Side-chain requirements for a minibinder against a bacterial DUF6916 domain

The site considered here, on a bacterial DUF6916 domain-containing protein, poses a problem of mixed chemistry. Nonpolar side chains on its strands and helical surface lie among arginines, a glutamate and a glutamine. A binder has to cover the greasy surface while offering partners to any polar groups it shields from water. All structures and binding effects described here are computed, and none has been measured.

The target sequence is: MTLDTLSPGAFSECIGQTFRLHLDPLGWVEAELIDVTPAGSRTVEAARAVGRREPFSIVLRAPGDRLAPQRTYTLENERLGRLDVFLVPIGPDALGMRYEAVFG

The starting design, an 85-residue minibinder, is: EEYEYVPYYTYREFVENENYGYDFVYLTLLKNGKVIPASQNEPEKQKEVESVEEFVEALEEMGISEESEGFEELVEKAEELLAEQ

The predicted pose of the binder on its target:
């Protein structure tokens, strides 16, 4: 899977599916894709002005109270394959810790 | 420890970047009072900063200057986060 095939539509089809996230030194952790959101109008306008695709974000949730630092992680998913994605923890909810990545 | 990553607050801002056209920059406030500005375009360049002067230097290394749209919003937020310490 390449950056050219990473689209909000492709991620939207994976909502509810598990991504495996490799966390050093913790090993593999399972996270659920819970949200795919287009970027706000200001960012869409800027992307169009330079001829780039529309940016969007995704949110993954890892169960438990573990906190992984913001960095680029390897993610794996049966449908999308292997991806290297910069993830930032954005705070827990009732079900686990949420992480955000932005594409664009 | 050397890098005590215990975030209390994360902020994301959209900015103009002279090298990439635009960027998303995260500001993460750590428990020890430091802030980490991180560029989505070059996340490996993230580093802890302790002052507004260091913050501005970090932005410039990322390609974000006083003339970049979004710069003032980032600096205002960084001032707010750093002043809480």
């Amino acid at each position: 899977m390449t950056l050219d095939t990473l689209s909000p539509g492709a991620f939207s089809e994976c909502i509810g599916q598990t991504f495996r996230l490799h966390l050093d030194p913790l090993g593999w952790v399972e996270a659920e894709l819970i949200d795919v959101t287009p970027a706000g109008s200001r960012t869409v306008e800027a992307a169009r002005a330079v001829g780039r695709r529309e940016p969007f974000s995704i949110v993954l949730r890892a169960p438990g109270d573990r906190l992984a630092p913001q960095r680029t992680y390897t993610l794996e998913n049966e449908r999308l394959g292997r991806l290297d994605v910069f993830l930032v923890p954005i705070g827990p909810d009732a079900l686990g810790m949420r992480y955000e990545a932005v594409f664009g | 420890e050397e890098y005590e990553y215990v975030p209390y607050y994360t902020y994301r801002e959209f900015v103009e970047n002279e090298n990439y056209g635009y960027d998303f920059v995260y500001l993460t406030l750590l428990k020890n009072g430091k802030v980490i500005p991180a560029s989505q375009n070059e996340p490996e360049k993230q580093k802890e900063v302790e002052s507004v002067e260091e913050f501005v230097e970090a932005l410039e290394e990322m390609g974000i200057s006083e003339e970049s749209e979004g710069f003032e919003e980032l600096v205002e937020k960084a001032e707010e986060l750093l002043a809480e310490q």

Each trial alters the working design, the best so far. Mutated residues always belong to the binder, and because the mutations come in groups, their individual effects can only be inferred.

The first trial changes Glu1 to Gln, Thr10 to Val and Gln40 to Val. Glu1 has no steady contact, while Thr10, in the first strand, and Gln40, in a loop, hydrogen-bond to the target backbone at Pro89 and Val102 respectively. Predicted affinity rises, and this becomes the working design. Val10 grazes the target's Val88, Pro89 and Ile90, and Val40 its Phe86 and Val102. These nonpolar surroundings may suit valine well enough to offset the lost bonds.

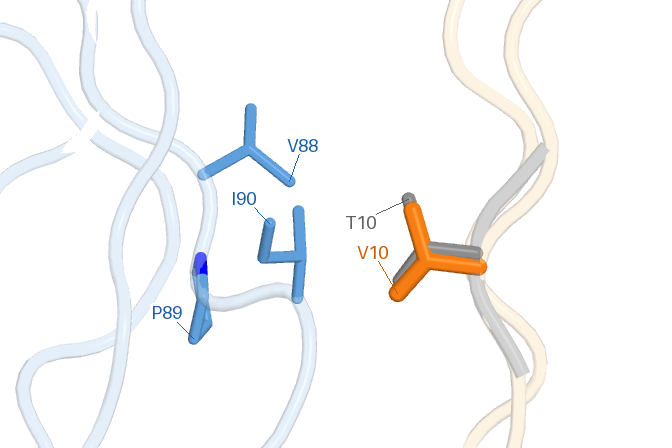
Thr10 to Val beside target Val88, Pro89 and Ile90, with the old side chain gray, the new one orange and target residues blue. The close-ups each come from a single predicted structure, whose polar contacts are dashed; the text counts only contacts that most of the models share.

Trial 2 takes Val10 to Phe, Phe14 to Ser and Pro43 to Glu. Val10 lightly meets the target's strand, Phe14 covers its helical Arg42, Thr43 and Ala46, and Pro43, in a loop, rests on its Phe86. The variant ranks worse. It binds in a different modelled pose, with Ser14 out of contact and Phe10 brushing target Ala46 and Ala47. Glu43 gains hydrogen bonds to target Thr72, which apparently do not compensate for the rearrangement.

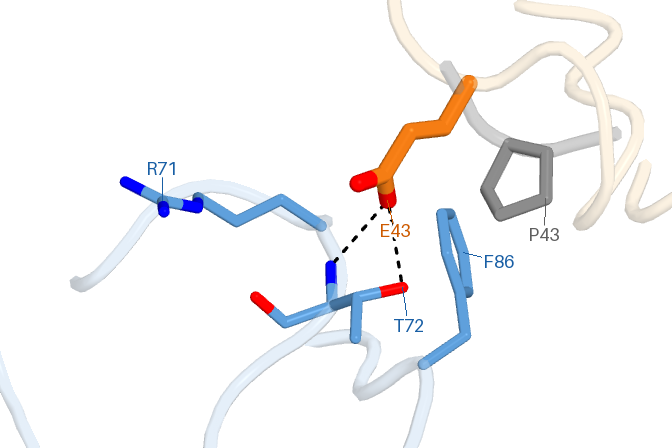
Pro43 to Glu, with target Arg71, Thr72 and Phe86.

The same positions, with the same contacts, next undergo Val10 to Lys, Phe14 to Met and Pro43 to Leu. Predicted affinity falls sharply, and no reliable pose emerges. A charge beside the target's nonpolar Val88 and Ile90 is one plausible cause.

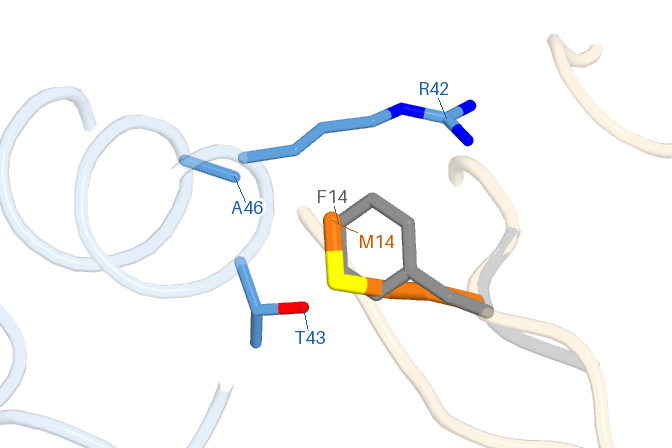
Phe14 to Met, overlaid on the working design's pose, with target Arg42, Thr43 and Ala46.

Trial 4 combines Gln1 to Met, Tyr26 to Leu and Gln46 to Val. Gln1 is free of the target. Tyr26, in the second strand, lies on target Phe86 and Val88 and hydrogen-bonds to Glu100, while the loop residue Gln46 bonds to target Gln70. The set is predicted to be severely damaging, leaving the complex uncertain. Neither leucine nor valine has a side chain that could preserve those bonds.

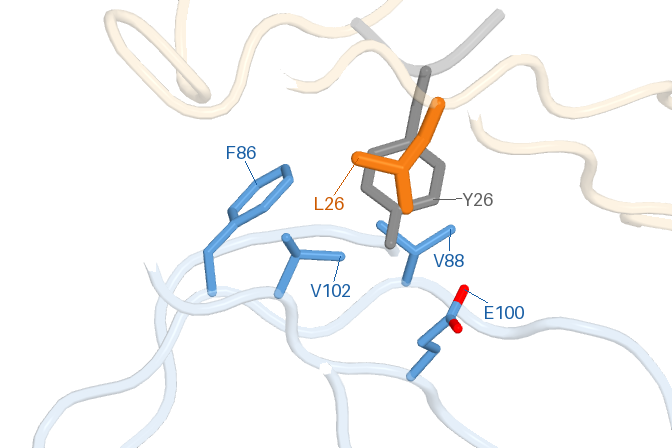
Tyr26 to Leu, with target Phe86, Val88, Glu100 and Val102.

Trial 5 introduces Tyr22 to Gln, Ile36 to Ser and Val40 to Leu. Tyr22 spreads from the second strand across target Ala46, Ala47, Val50, Arg52 and Pro55. Ile36 only grazes target Gln70, and Val40 its Phe86 and Val102. The variant is predicted to bind far worse and cannot be placed with confidence. Losing the broad aromatic face of Tyr22 seems the likeliest cost.

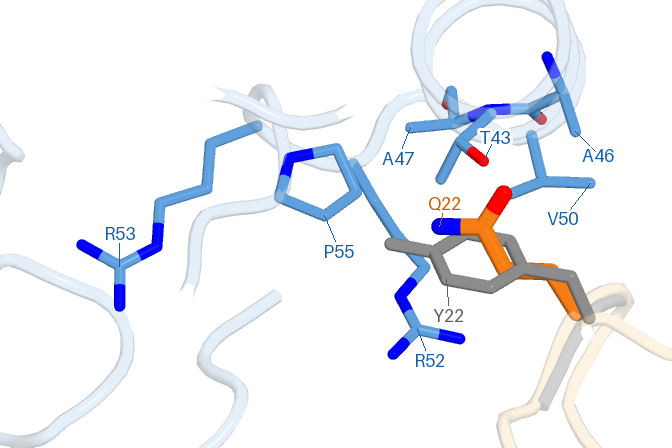
Tyr22 to Gln, overlaid on the working design's pose, near target Ala47, Val50, Arg52 and Pro55.

Next come Tyr5 to Leu, Tyr20 to Phe and Phe24 to Lys. Tyr5, in a loop, nestles against target Leu67, Pro69, Gln70 and Pro89 and hydrogen-bonds to Gln70. Tyr20 shares a backbone bond with target Arg52, and Phe24 covers target Thr43, Pro55 and Val102. Predicted affinity decreases steeply. Leu5 just reaches Leu67, Phe20 loses the backbone bond, and Lys24 keeps only Val102, so the penalty probably reflects losses across the site.

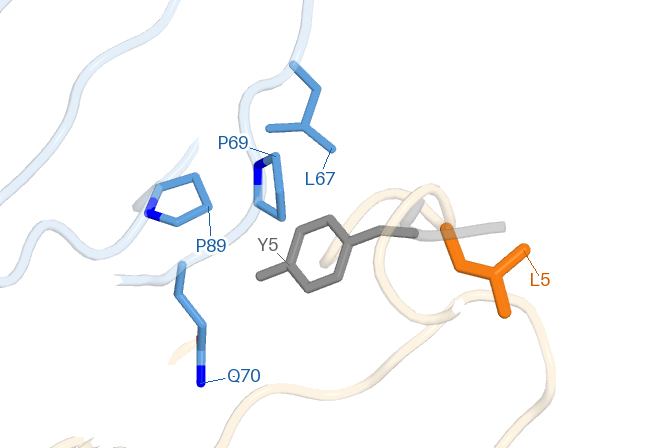
Tyr5 to Leu, with target Leu67, Pro69, Gln70 and Pro89.

Trial 7 makes Gln1 to Glu, Tyr26 to Ser and Ala38 to Tyr. Gln1 contacts nothing steadily, Tyr26 links the target's Phe86, Val88 and Glu100, and Ala38, in the third strand, sits against Phe86. This design ranks far worse. Ser26 no longer reaches the target, and although Tyr38 packs against Phe86 and Val88, the binder's Tyr5 loses a bond to target Gln70. A ring at position 38 apparently cannot stand in for the one at 26.

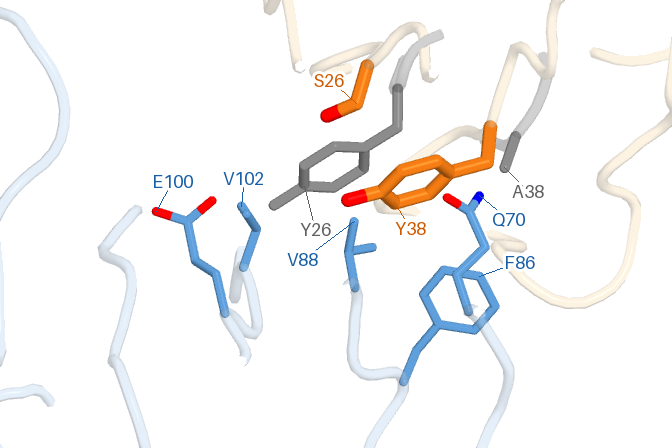
Ala38 to Tyr and Tyr26 to Ser, near target Phe86, Val88, Glu100 and Val102.

Trial 8 brings Arg12 to Tyr, Gly21 to Ile and Ala38 to Gln. Arg12, in the first strand, forms a salt bridge with target Glu100 and lies on Val102. Gly21 skims target Val50, and Ala38 meets target Phe86. A large fall in predicted affinity follows, with no dependable pose. Tyrosine cannot balance the glutamate's charge, and the two enlarged side chains may also crowd the interface.

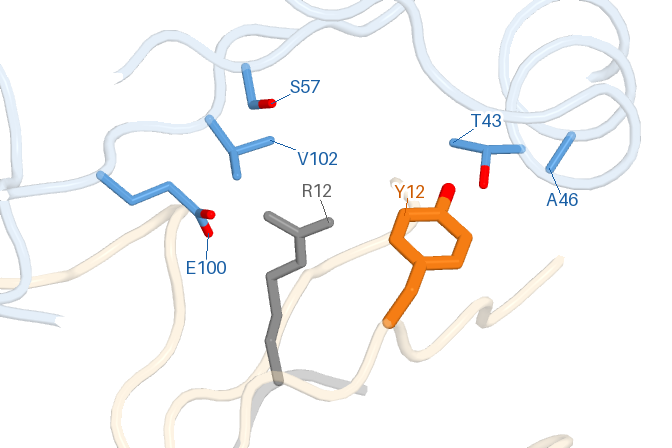
Arg12 to Tyr, overlaid on the working design's pose, near target Glu100 and Val102.

In trial 9 the mutations are Tyr22 to Arg, Ala38 to Leu and Pro43 to Ile. The tyrosine covers the target's helix and adjoining loop, and the other two touch its Phe86. The result ranks much worse, and its binding geometry is unresolved. Arg22 would bring positive charge close to target Arg52, while the larger aliphatic residues may fit poorly around Phe86.

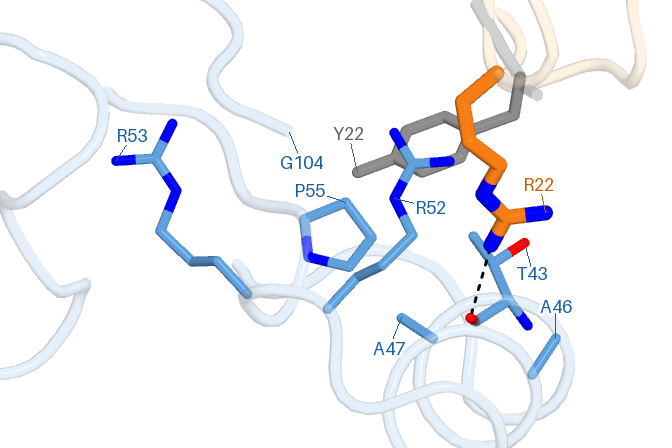
Tyr22 to Arg, near target Ala46, Ala47, Arg52 and Pro55.

Trial 10 tests Phe14 to Tyr, Gln46 to Tyr and Glu69 to Trp. Phe14 lies on the target's helix, Gln46 hydrogen-bonds to its Gln70, and Glu69 is at the fringe of its Arg42. Predicted affinity drops heavily. Tyr14 keeps target Thr43 and Ala46 but loses Arg42, and Trp69 merely brushes Ala46. Tyr46 forms no bond to Gln70, and the binder's Tyr5 loses one too, suggesting a disrupted polar network there.

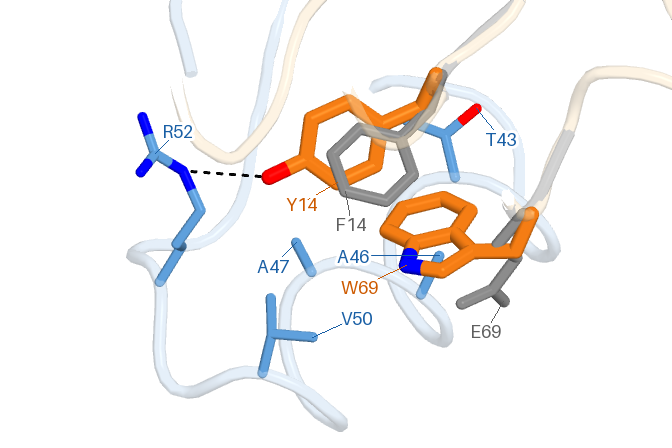
Phe14 to Tyr and Glu69 to Trp, with the earlier binder overlaid on the new pose, near target Thr43, Ala46 and Ala47.

Trial 11 joins Gln1 to Gly, Tyr22 to Gln and Tyr26 to Arg. Gln1 lies outside the interface, whereas Tyr22 covers the target around Val50 and Tyr26 bonds to its Glu100. The combination is predicted to be highly damaging and yields no trustworthy pose. Arginine could in principle pair with Glu100, but neither replacement supplies the flat ring that these nonpolar patches seem to favor.

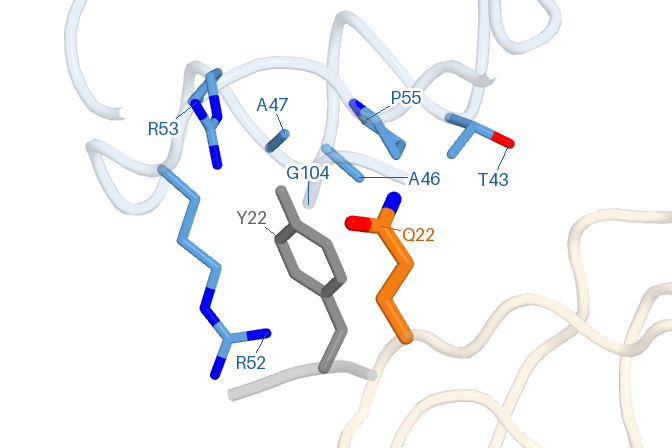
Tyr22 to Gln, near target Ala46, Ala47, Arg52 and Pro55.

Trial 12 changes Arg12 to Ile, Phe24 to Pro and Ala38 to Leu. These residues respectively pair with target Glu100, cover its Thr43, Pro55 and Val102, and touch its Phe86. Binding is predicted to be far worse, with no convincing arrangement of the chains. Isoleucine cannot form the salt bridge, and proline, lacking a backbone NH, may distort the second strand.

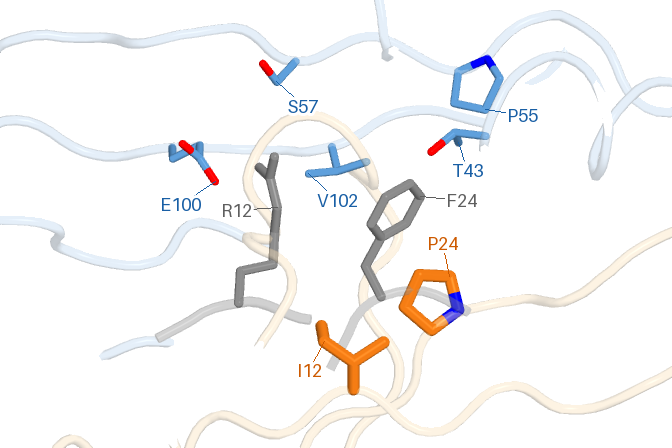
Phe24 to Pro and Arg12 to Ile, overlaid on the working design's pose, near target Pro55, Glu100 and Val102.

Trial 13 uses Tyr22 to Val, Tyr26 to Leu and Ala38 to Ile, at positions facing the target's helix, its Glu100 and its Phe86. Predicted affinity decreases greatly. In a shifted pose, Val22 retains only target Val50 and Arg52, Leu26 touches Val102 without bonding to Glu100, and Ile38 stays on Phe86. The binder's Tyr20 also loses its backbone bond. Hydrophobicity alone does not appear to replace the tyrosines.

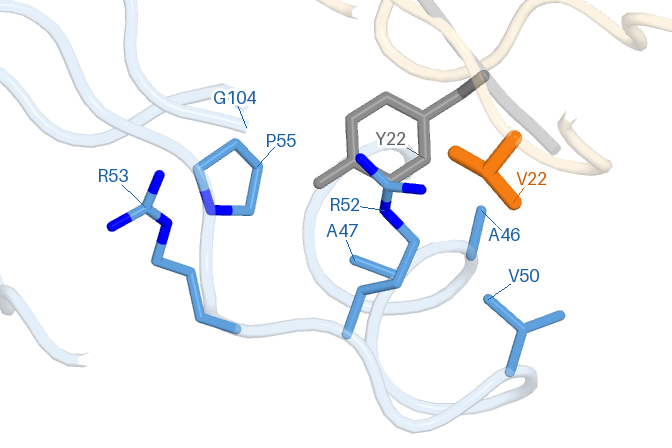
Tyr22 to Val, near target Ala47, Val50, Arg52 and Pro55.

Trial 14 groups Phe14 to Tyr, Ile36 to Met and Glu69 to Arg. Phe14 packs against the target's helix, while Ile36 and Glu69 lightly touch its Gln70 and Arg42 respectively. The design ranks worse. Met36 packs onto Gln70, but the binder's Tyr5 loses a hydrogen bond to that residue. Tyr14 and Arg69 both miss Arg42, the latter perhaps through charge repulsion.

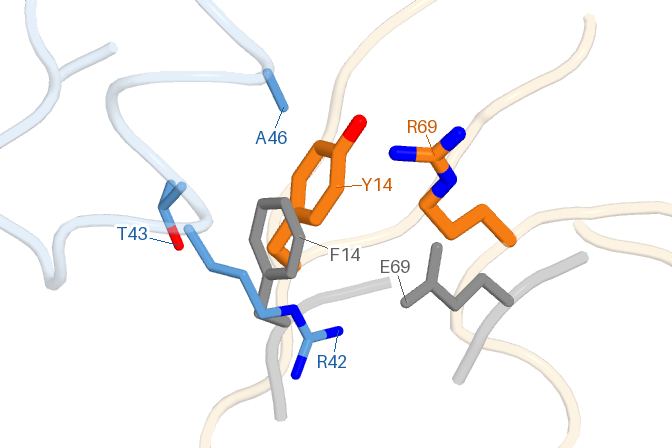
Phe14 to Tyr and Glu69 to Arg, with target Arg42, Thr43 and Ala46.

Trial 15 applies Pro7 to Ala, Pro37 to Val and Gln46 to Glu. Pro7 touches target Leu67, Pro37 has no steady partner, and Gln46 bonds to both the side chain and backbone of target Gln70. The mutations are predicted to be tolerated, ranking about level, and are not carried forward. Ala7 and Val37 make no lasting contact. Glu46, similar in shape to glutamine, keeps the side-chain bond, which may suffice.

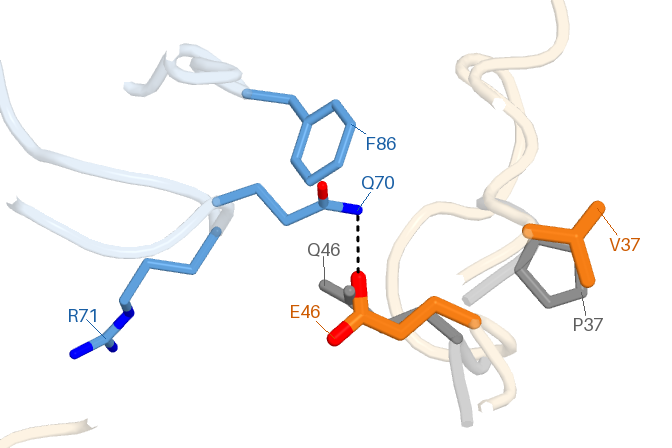
Gln46 to Glu and Pro37 to Val, with target Gln70, Arg71 and Phe86.

Trial 16 makes Gln1 to Phe, Tyr5 to Leu and Pro43 to Tyr. Gln1 is unengaged, Tyr5 packs and bonds around target Gln70, and Pro43 rests on target Phe86. Predicted affinity falls a long way. Tyr43 gains a bond to target Thr72 and Phe1 grazes its Pro69, but Leu5 again only skims its Leu67, and the binder's Pro7 and Ala38 lose their packing. The gains probably cannot repay the loss of Tyr5.

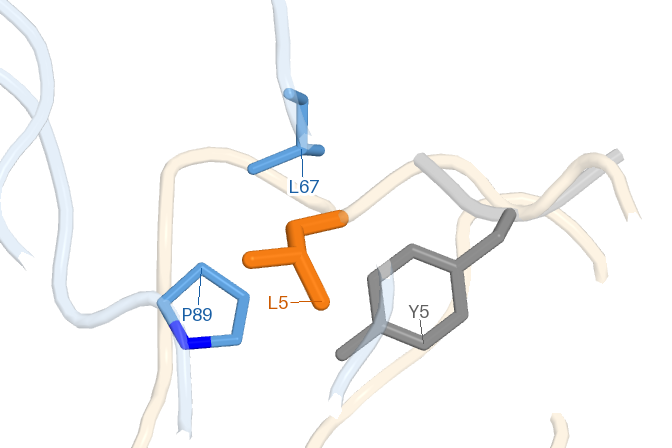
Tyr5 to Leu, with the earlier binder overlaid on the new pose, beside target Leu67 and Pro89.

Trial 17 comprises Glu2 to Asp, Phe14 to Val and Glu79 to Lys. Neither glutamate steadily contacts the target, while Phe14 covers its Arg42, Thr43 and Ala46. Predicted affinity increases, and the variant becomes the working design. Val14 touches those residues only lightly, and Asp2 and Lys79 stay clear. The binder's Val10 now packs against target Val88, and Tyr26 and Val40 against Val102, although Tyr22 leaves Pro55. A compact nonpolar residue at 14 may allow closer seating, but the contacts do not establish the cause.

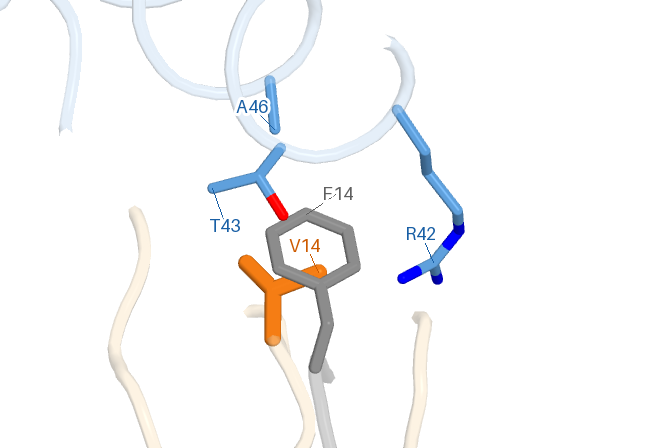
Phe14 to Val, with target Arg42, Thr43 and Ala46.

This design, carrying the mutations of trials 1 and 17, is the best overall. It ranks far better than the start, and its interface is predicted with confidence.

Its sequence is: QDYEYVPYYVYREVVENENYGYDFVYLTLLKNGKVIPASVNEPEKQKEVESVEEFVEALEEMGISEESEGFEELVEKAKELLAEQ

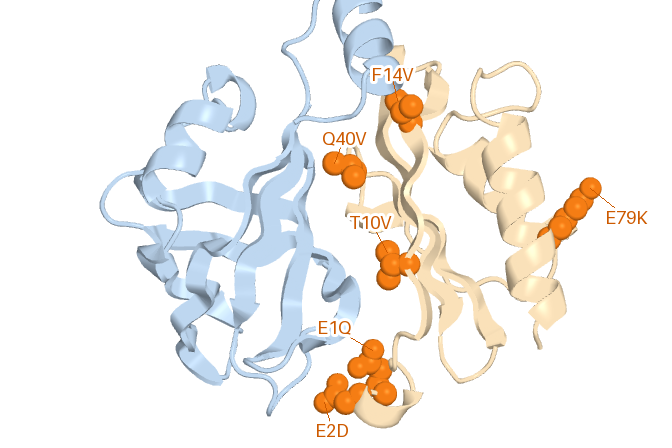
The final complex, with the target pale blue, the binder pale orange and side chains differing from the start as orange spheres.

Taken together, the predictions favor an aromatic binder face with well-placed polar groups. Tyr5 packs and hydrogen-bonds around target Gln70, Tyr22 covers target Ala47, Val50 and Arg52, Phe24 covers target Thr43, Pro55 and Val102, and Tyr26 combines packing with a bond to target Glu100. Arg12 supplies the countercharge to that glutamate, and position 46 suits glutamine or glutamate, which can bond to Gln70. The salt bridge from Glu13 to target Arg42 and the bond from Thr28 to target Gln70 persist but are untested.

Around this core, the predictions favor compact nonpolar residues on the binder: valine at 10, 14 and 40, alanine at 38 and proline at 43. They argue against replacing the central rings with aliphatic or polar side chains, removing the charge at 12, or adding bulk beside target Phe86, although each preference rests on mutations made in combination.